The target is the regulatory subunit of ATP phosphoribosyltransferase from Lactococcus lactis subsp. cremoris, a protein of histidine biosynthesis. The site combined an exposed strand edge with a hydrophobic surface bordered by helices. None of the structures or outcomes here was measured; all are model-based predictions.

Target sequence: MQQNPLEALTLKNTIVEIGSAAFFKRLCELSGGDAPLFSELLEKKSLSGMKAFVDKHEMRGAPRDLLLALMTTTDLPTMKKLVLATGDEKLSQALEMLEALNLPDKTAICQIHYDFAMVPAMGYYTGLMFQVYVEGVAQAVISGGRYDKLLKQFGKTTGSIGFCVHMDNVMKGLNND

Starting 63-residue minibinder: QEERREEIGNPGVRLYYTETPKEIRFQLVYDDKGVNESPIFLLLLELAIEVIVAAIRRRRRRQ

Predicted structure:
Amino acid sequence: MQQNPLEALTLKNTIVEIGSAAFFKRLCELSGGDAPLFSELLEKKSLSGMKAFVDKHEMRGAPRDLLLALMTTTDLPTMKKLVLATGDEKLSQALEMLEALNLPDKTAICQIHYDFAMVPAMGYYTGLMFQVYVEGVAQAVISGGRYDKLLKQFGKTTGSIGFCVHMDNVMKGLNND
Amino acid sequence: QEERREEIGNPGVRLYYTETPKEIRFQLVYDDKGVNESPIFLLLLELAIEVIVAAIRRRRRRQ
């Protein structure tokens, strides 16, 4: 019985990482005016860089605890406690939108994890973002996110979810077996 | 470049995709009012897996 079609093609251990563009953008707003450096630290997953960042900006208490935990916290309940302690409503709203998705920890084809330090691959993402990985390939084989269409001027709101299958990365996974 | 267009289900829900040798891009466009994104995201993920399988099989037949 086939549970993951990619395993039949020797692509194993599929992991989906879920992020929020709204969460990232609010963190940038709260970064003390140094959003480019902050974004770079998140992309690199640099914990030591983040420690220097919070020290440079003299952050204390809940905001400091939140920034230092971004790269190592993967569960929503823990991240919600960290955000609640800051009192920031926009960060809370972004996590509530992720929680409302009610995503399982796994499906028949993949494991699903959160990445609260995820940086949008596209500046126009507005909410849900995701990256999909398979064993043996460092780069994502699928990347995507939610973005709104620019048709609001006619009183209509449309949603769009887009994703890209990176076939060159998929083929790397096949060659590694 | 190949470009294919399919509409799924209810009025106002559309799927677009394009395929090149390096990538396959999908876009699902829907009316944002009252739509729960979780079923949409999970459906798109499963579709992407099926498309990957099909694309690999096509490339193996050509090579």

The binder's third strand paired with target residues G159 to V165, while its helix lay across the adjoining surface. Below, mutated residues belong to the binder and their contact partners to the target.

## Round 1

Binding-wise, the R25V, F26N, Y30N variant was predicted to be severely impaired. No reliable pose emerged. In the starting design, these strand side chains had rested on C164, on F163 and V165, and on G159 to I161, respectively. Trading two aromatics for small polar residues plausibly undermined the pairing.

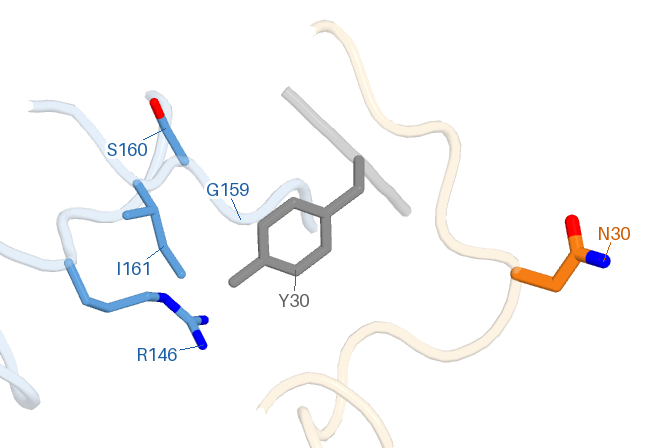
Y30N, overlaid on the earlier pose near R146 and G159 to I161, with the old side chain gray, the new orange and target residues blue. Only one of the repeated predictions is pictured each time, with dashes for its possible hydrogen bonds; only those that persist from model to model count as bonds in the text.

## Round 2

The bottom line on F26Y, I49E and I52L was poorer predicted binding. Y26 kept its backbone bond to F163 but lost V165. In the helix, E49 gave up P5 and L6, and L52 exchanged L6, I142 and V165 for L11. Hydrophobic packing thinned, though no single mutation could be blamed.

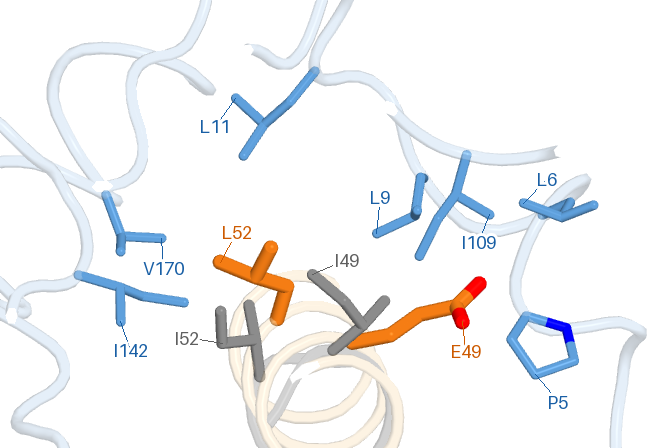
I52L and I49E among target P5, L6, L9, L11, I109, I142 and V170.

## Round 3

D32E, L44A and I56V were a probable improvement in the model and became part of the running best. In the loop, E32 retained the R146 salt bridge but lost its backbone bond to T157. The smaller helix residues A44 and V56 released I161 and V170, respectively, while binder A48 gained I142 and V53 gained L6. Trimming may have let the helix settle better, but the contacts offered no clear explanation.

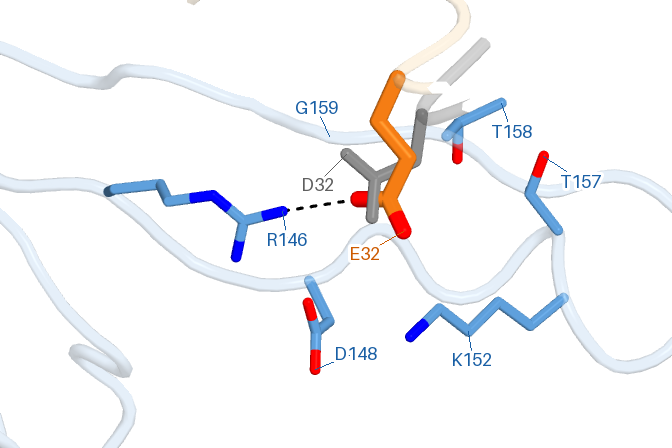
D32E beside target R146, D148 and T157 to G159.

## Round 4

With Q27L, E37D and R59L swapped in, the design was predicted to be a weaker binder. Strand residue Q27 had hydrogen-bonded to Y147, K149 and S160, which a leucine side chain cannot do. D37 preserved the R146 salt bridge, and L59 only grazed M167, where arginine had packed. The missing hydrogen bonds seemed the likeliest cost.

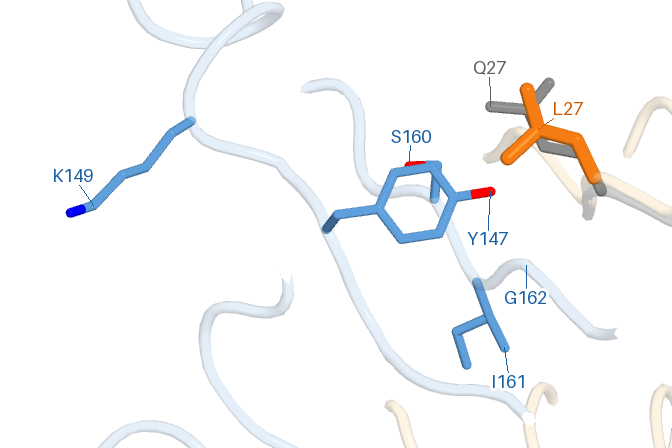
Q27L near target Y147, K149 and S160.

## Round 5

Carrying I24V, S38P and R59L, the binder was expected to attach less firmly. V24 maintained strand pairing with V165 but no longer reached M167, and L59 moved from M167 to M171. Early in the helix, proline removed the hydrogen bond from S38 to the L101 backbone and may have constrained the local geometry.

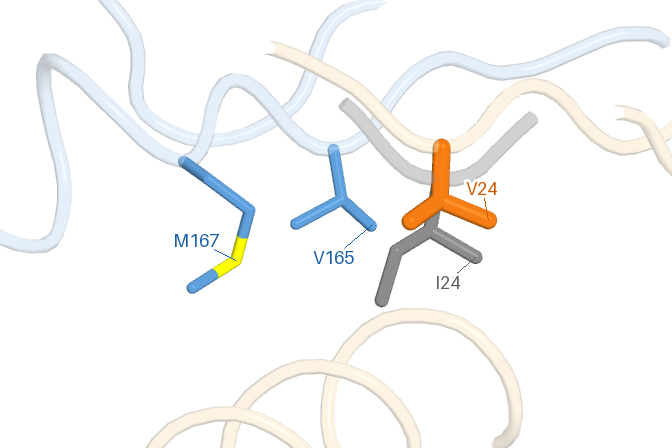
I24V beside target V165 and M167.

## Round 6

For I24V, Y30F and S38I, the computed result was a loss relative to the running best. V24 again let go of M167, and I38 touched L101 without hydrogen bonding. F30 preserved the tyrosine's contacts and added R146, so suspicion fell more on the other two positions.

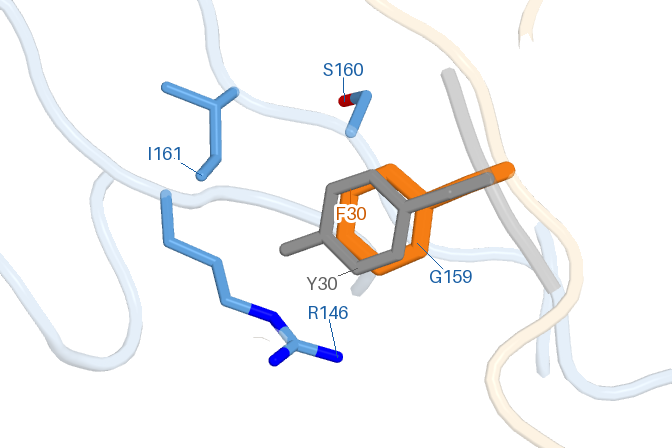
Y30F against target R146 and G159 to I161.

## Round 7

The E23Y, V53Y, R60F variant showed impaired binding in the model. Y23 still lay on C164, and F60 gained packing on L174. However, V53 had nestled against P5, L6 and L9, whereas tyrosine found no stable partner. Binder I49 and I52 also lost L6, suggesting that the ring disturbed this end of the interface.

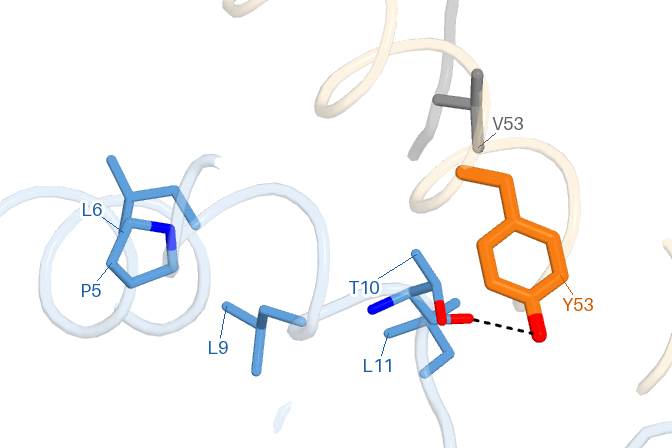
V53Y near target P5, L6 and L9.

## Round 8

R25Y, A48W and I49L came down to poorer predicted binding. Y25 stayed on C164, and W48 touched I142 and F163, just as alanine had. L49 kept I109 but lost P5 and L6. The bulky tryptophan may have crowded the helix against the target's sheet.

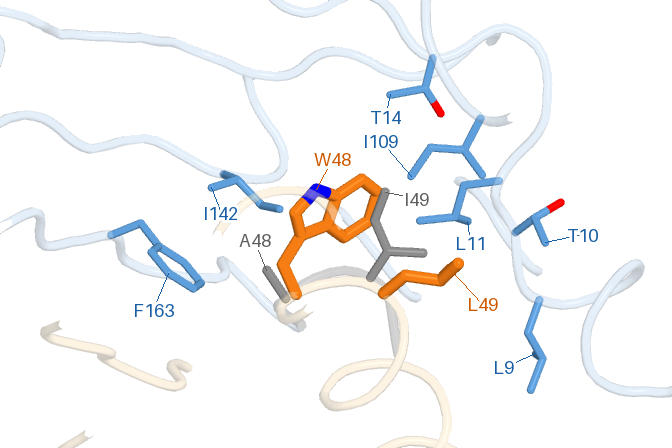
I49L and A48W near target L9, L11, I109, I142 and F163.

## Round 9

E37D, I49E and I52L were a probable wash in the model, leaving the running best in place. D37 held R146, E49 traded P5 and L6 for C110 and a hydrogen bond to T107, and L52 exchanged V165 for L11. Two of these mutations had appeared in round 2, which hinted that F26Y was costly there, although the parent designs differed.

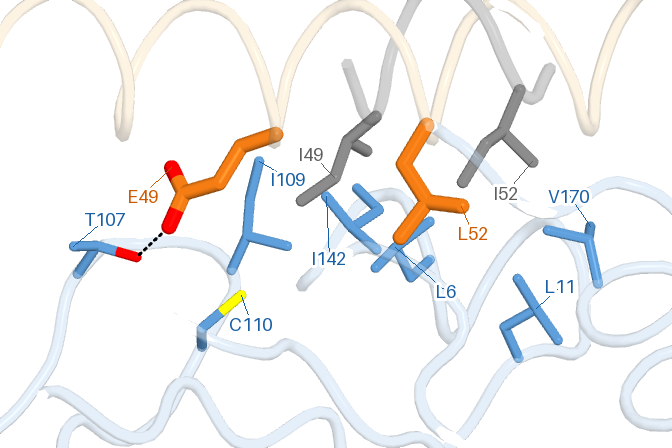
I52L and I49E among target L6, L11, T107, I109, C110 and I142.

## Round 10

Swapping in E23S, L45F and R60S gave a weaker predicted binder. S23 only skimmed C164, and S60 lost the arginine's faint contact with L9 and L174. F45 added C110 to V16 and I109, but binder F41 lost I18, perhaps displaced by the neighbouring ring.

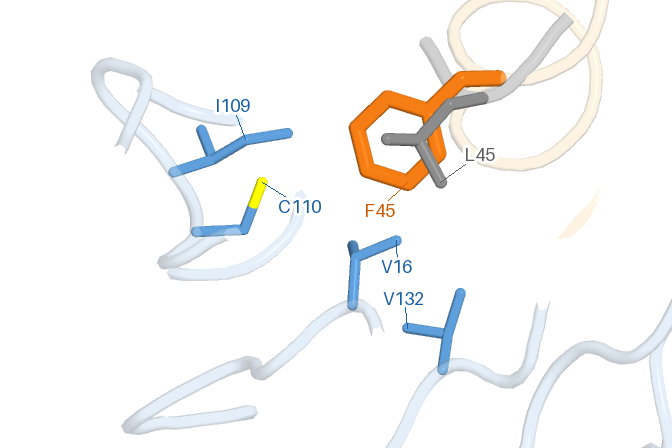
L45F near target V16, I109, C110 and V132.

## Round 11

With F26Y, Q27L and I49E, the binder was expected to hold far less firmly. The pose shifted: Y26 stayed on F163, but L27 lost the glutamine's hydrogen bonds, E49 retained only I109, and binder E32 lost its R146 salt bridge. Since I49E had been tolerated in round 9, the strand mutations were the stronger suspects.

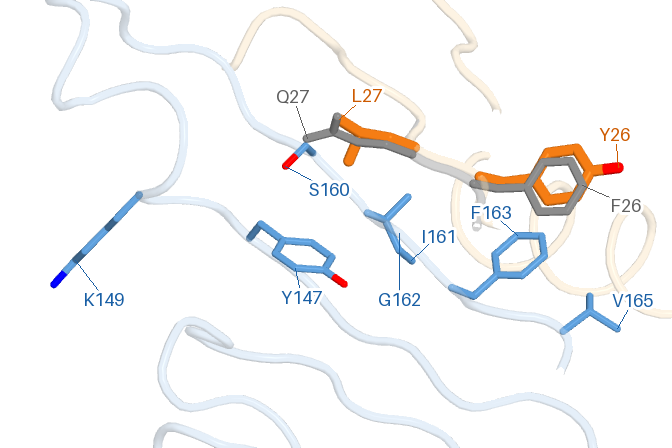
Q27L and F26Y along target Y147, K149 and S160 to F163.

## Round 12

Modelled binding of the L28M, E37D, A48W variant fell below the running best. M28 remained paired with I161 but lost the backbone bond to S160, while D37 kept R146. W48 reached F130 and V132 as well as I142 and F163. Those extra contacts did not rescue the variant, consistent with limited room beneath the helix.

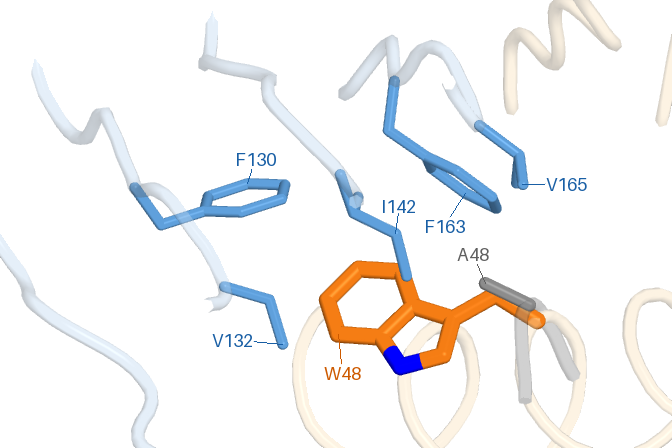
A48W among target F130, V132, I142 and F163.

## Round 13

Binding was predicted to be greatly impaired by I40T, F41Y and A55L. T40 packed on I161, which isoleucine had only brushed, and L55 remained on M167. Y41 hydrogen-bonded to the L128 backbone and gained L101, R146 and I161, but abandoned I18 and L103. Its hydroxyl may have drawn the ring out of its hydrophobic pocket.

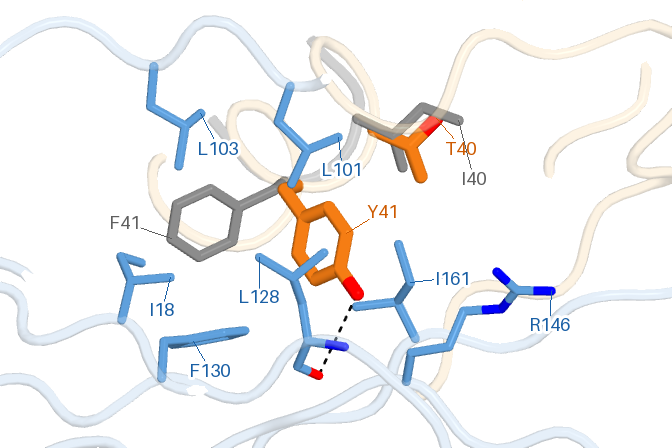
F41Y and I40T near target I18, L103, L128, F130, R146 and I161.

## Round 14

The verdict on I24V, I52L and R59L was improved predicted binding, and this became the running best. V24 lost M167, but L59 covered M167, M171 and L174, a surface well suited to leucine. L52 exchanged V165 for L11 and V141, and binder F41 gained L101, M129 and I161 while losing L103. Round 5 had differed only in carrying S38P instead of I52L, so the reversal reflected adding that leucine, omitting the proline, or both.

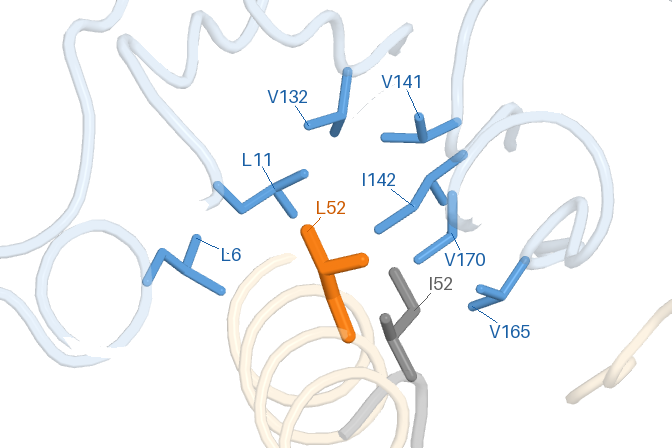
I52L among target L6, L11, V141, I142, V165 and V170.

## Round 15

R25N, Q27L and R61A were a probable impairment in the model. N25 still touched C164, and position 61 had no lasting contact either way. L27 again forfeited hydrogen bonds to Y147 and S160, strengthening the case for glutamine.

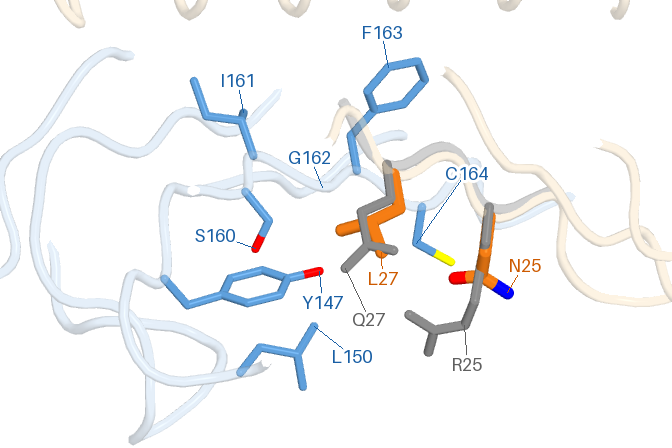
Q27L and R25N near target Y147, S160 and C164.

## Round 16

With Y30N, F41Y and Q63L swapped in, predicted binding was much weaker. N30 kept its backbone bond to G159 but lost the ring's packing. Y41 left I18, L101, M129 and F130 and approached R146, while binder E32 lost its salt bridge there. The terminal L63 gave up only a glancing contact with N175, so the aromatic positions probably mattered most.

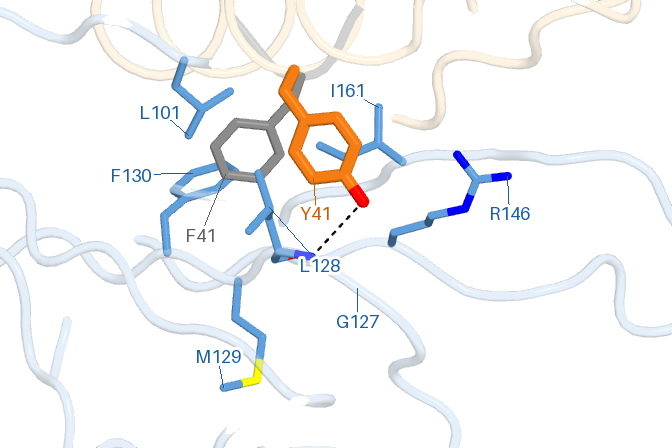
F41Y near target L101, L128 to F130, R146 and I161.

## Round 17

Carrying E32A, A44V and A48P, the binder was expected to attach far less firmly. A32 lost the R146 salt bridge and the backbone bond to T157. V44 added F130 and F163, but P48 lost F130, I142 and F163. Both the missing charge and a proline in mid-helix were plausible causes.

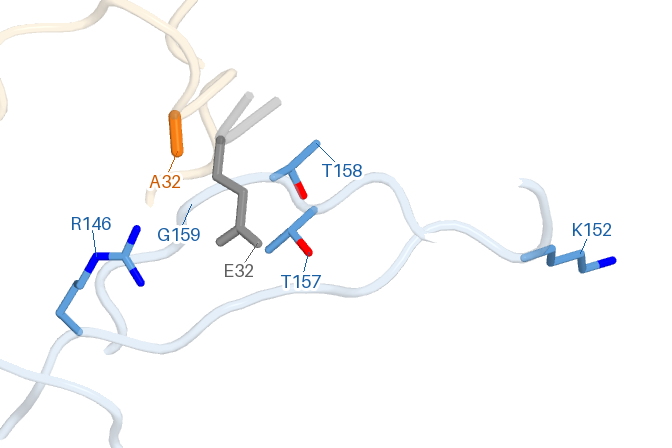
E32A beside target R146 and T157 to G159.

## What the predictions favor

The best design came from round 14 and combined I24V, D32E, L44A, I52L, I56V and R59L. It was predicted to bind far better than the start, with a confidently modelled interface.

Final sequence: QEERREEIGNPGVRLYYTETPKEVRFQLVYDEKGVNESPIFLLALELAIEVLVAAVRRLRRRQ

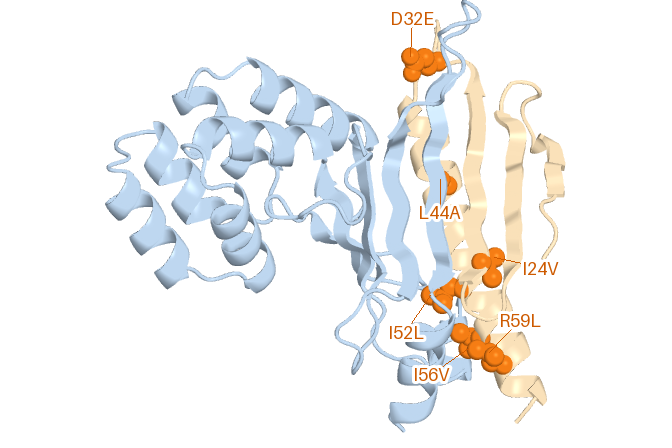
The final complex, with the target pale blue, the binder pale orange and the mutated side chains as orange spheres.

Because mutations came in groups, individual preferences remain inferences. The predictions favored a binder strand paired along target G159 to V165, with phenylalanine at binder position 26, a hydrogen-bonding glutamine at 27 and an aromatic ring at 30. Acidic residues at 32 and 37 suited target R146.

On the binder helix, they favored phenylalanine at 41, alanine at 44 and 48, compact valines at 53 and 56, and leucines at 45, 52 and 59 against the target's hydrophobic surface. Position 49 could tolerate glutamate. Changes to avoid included tyrosine at 26, 41 or 53, leucine at 27, asparagine at 30, loss of the acid at 32, replacement of S38, and tryptophan or proline at 48.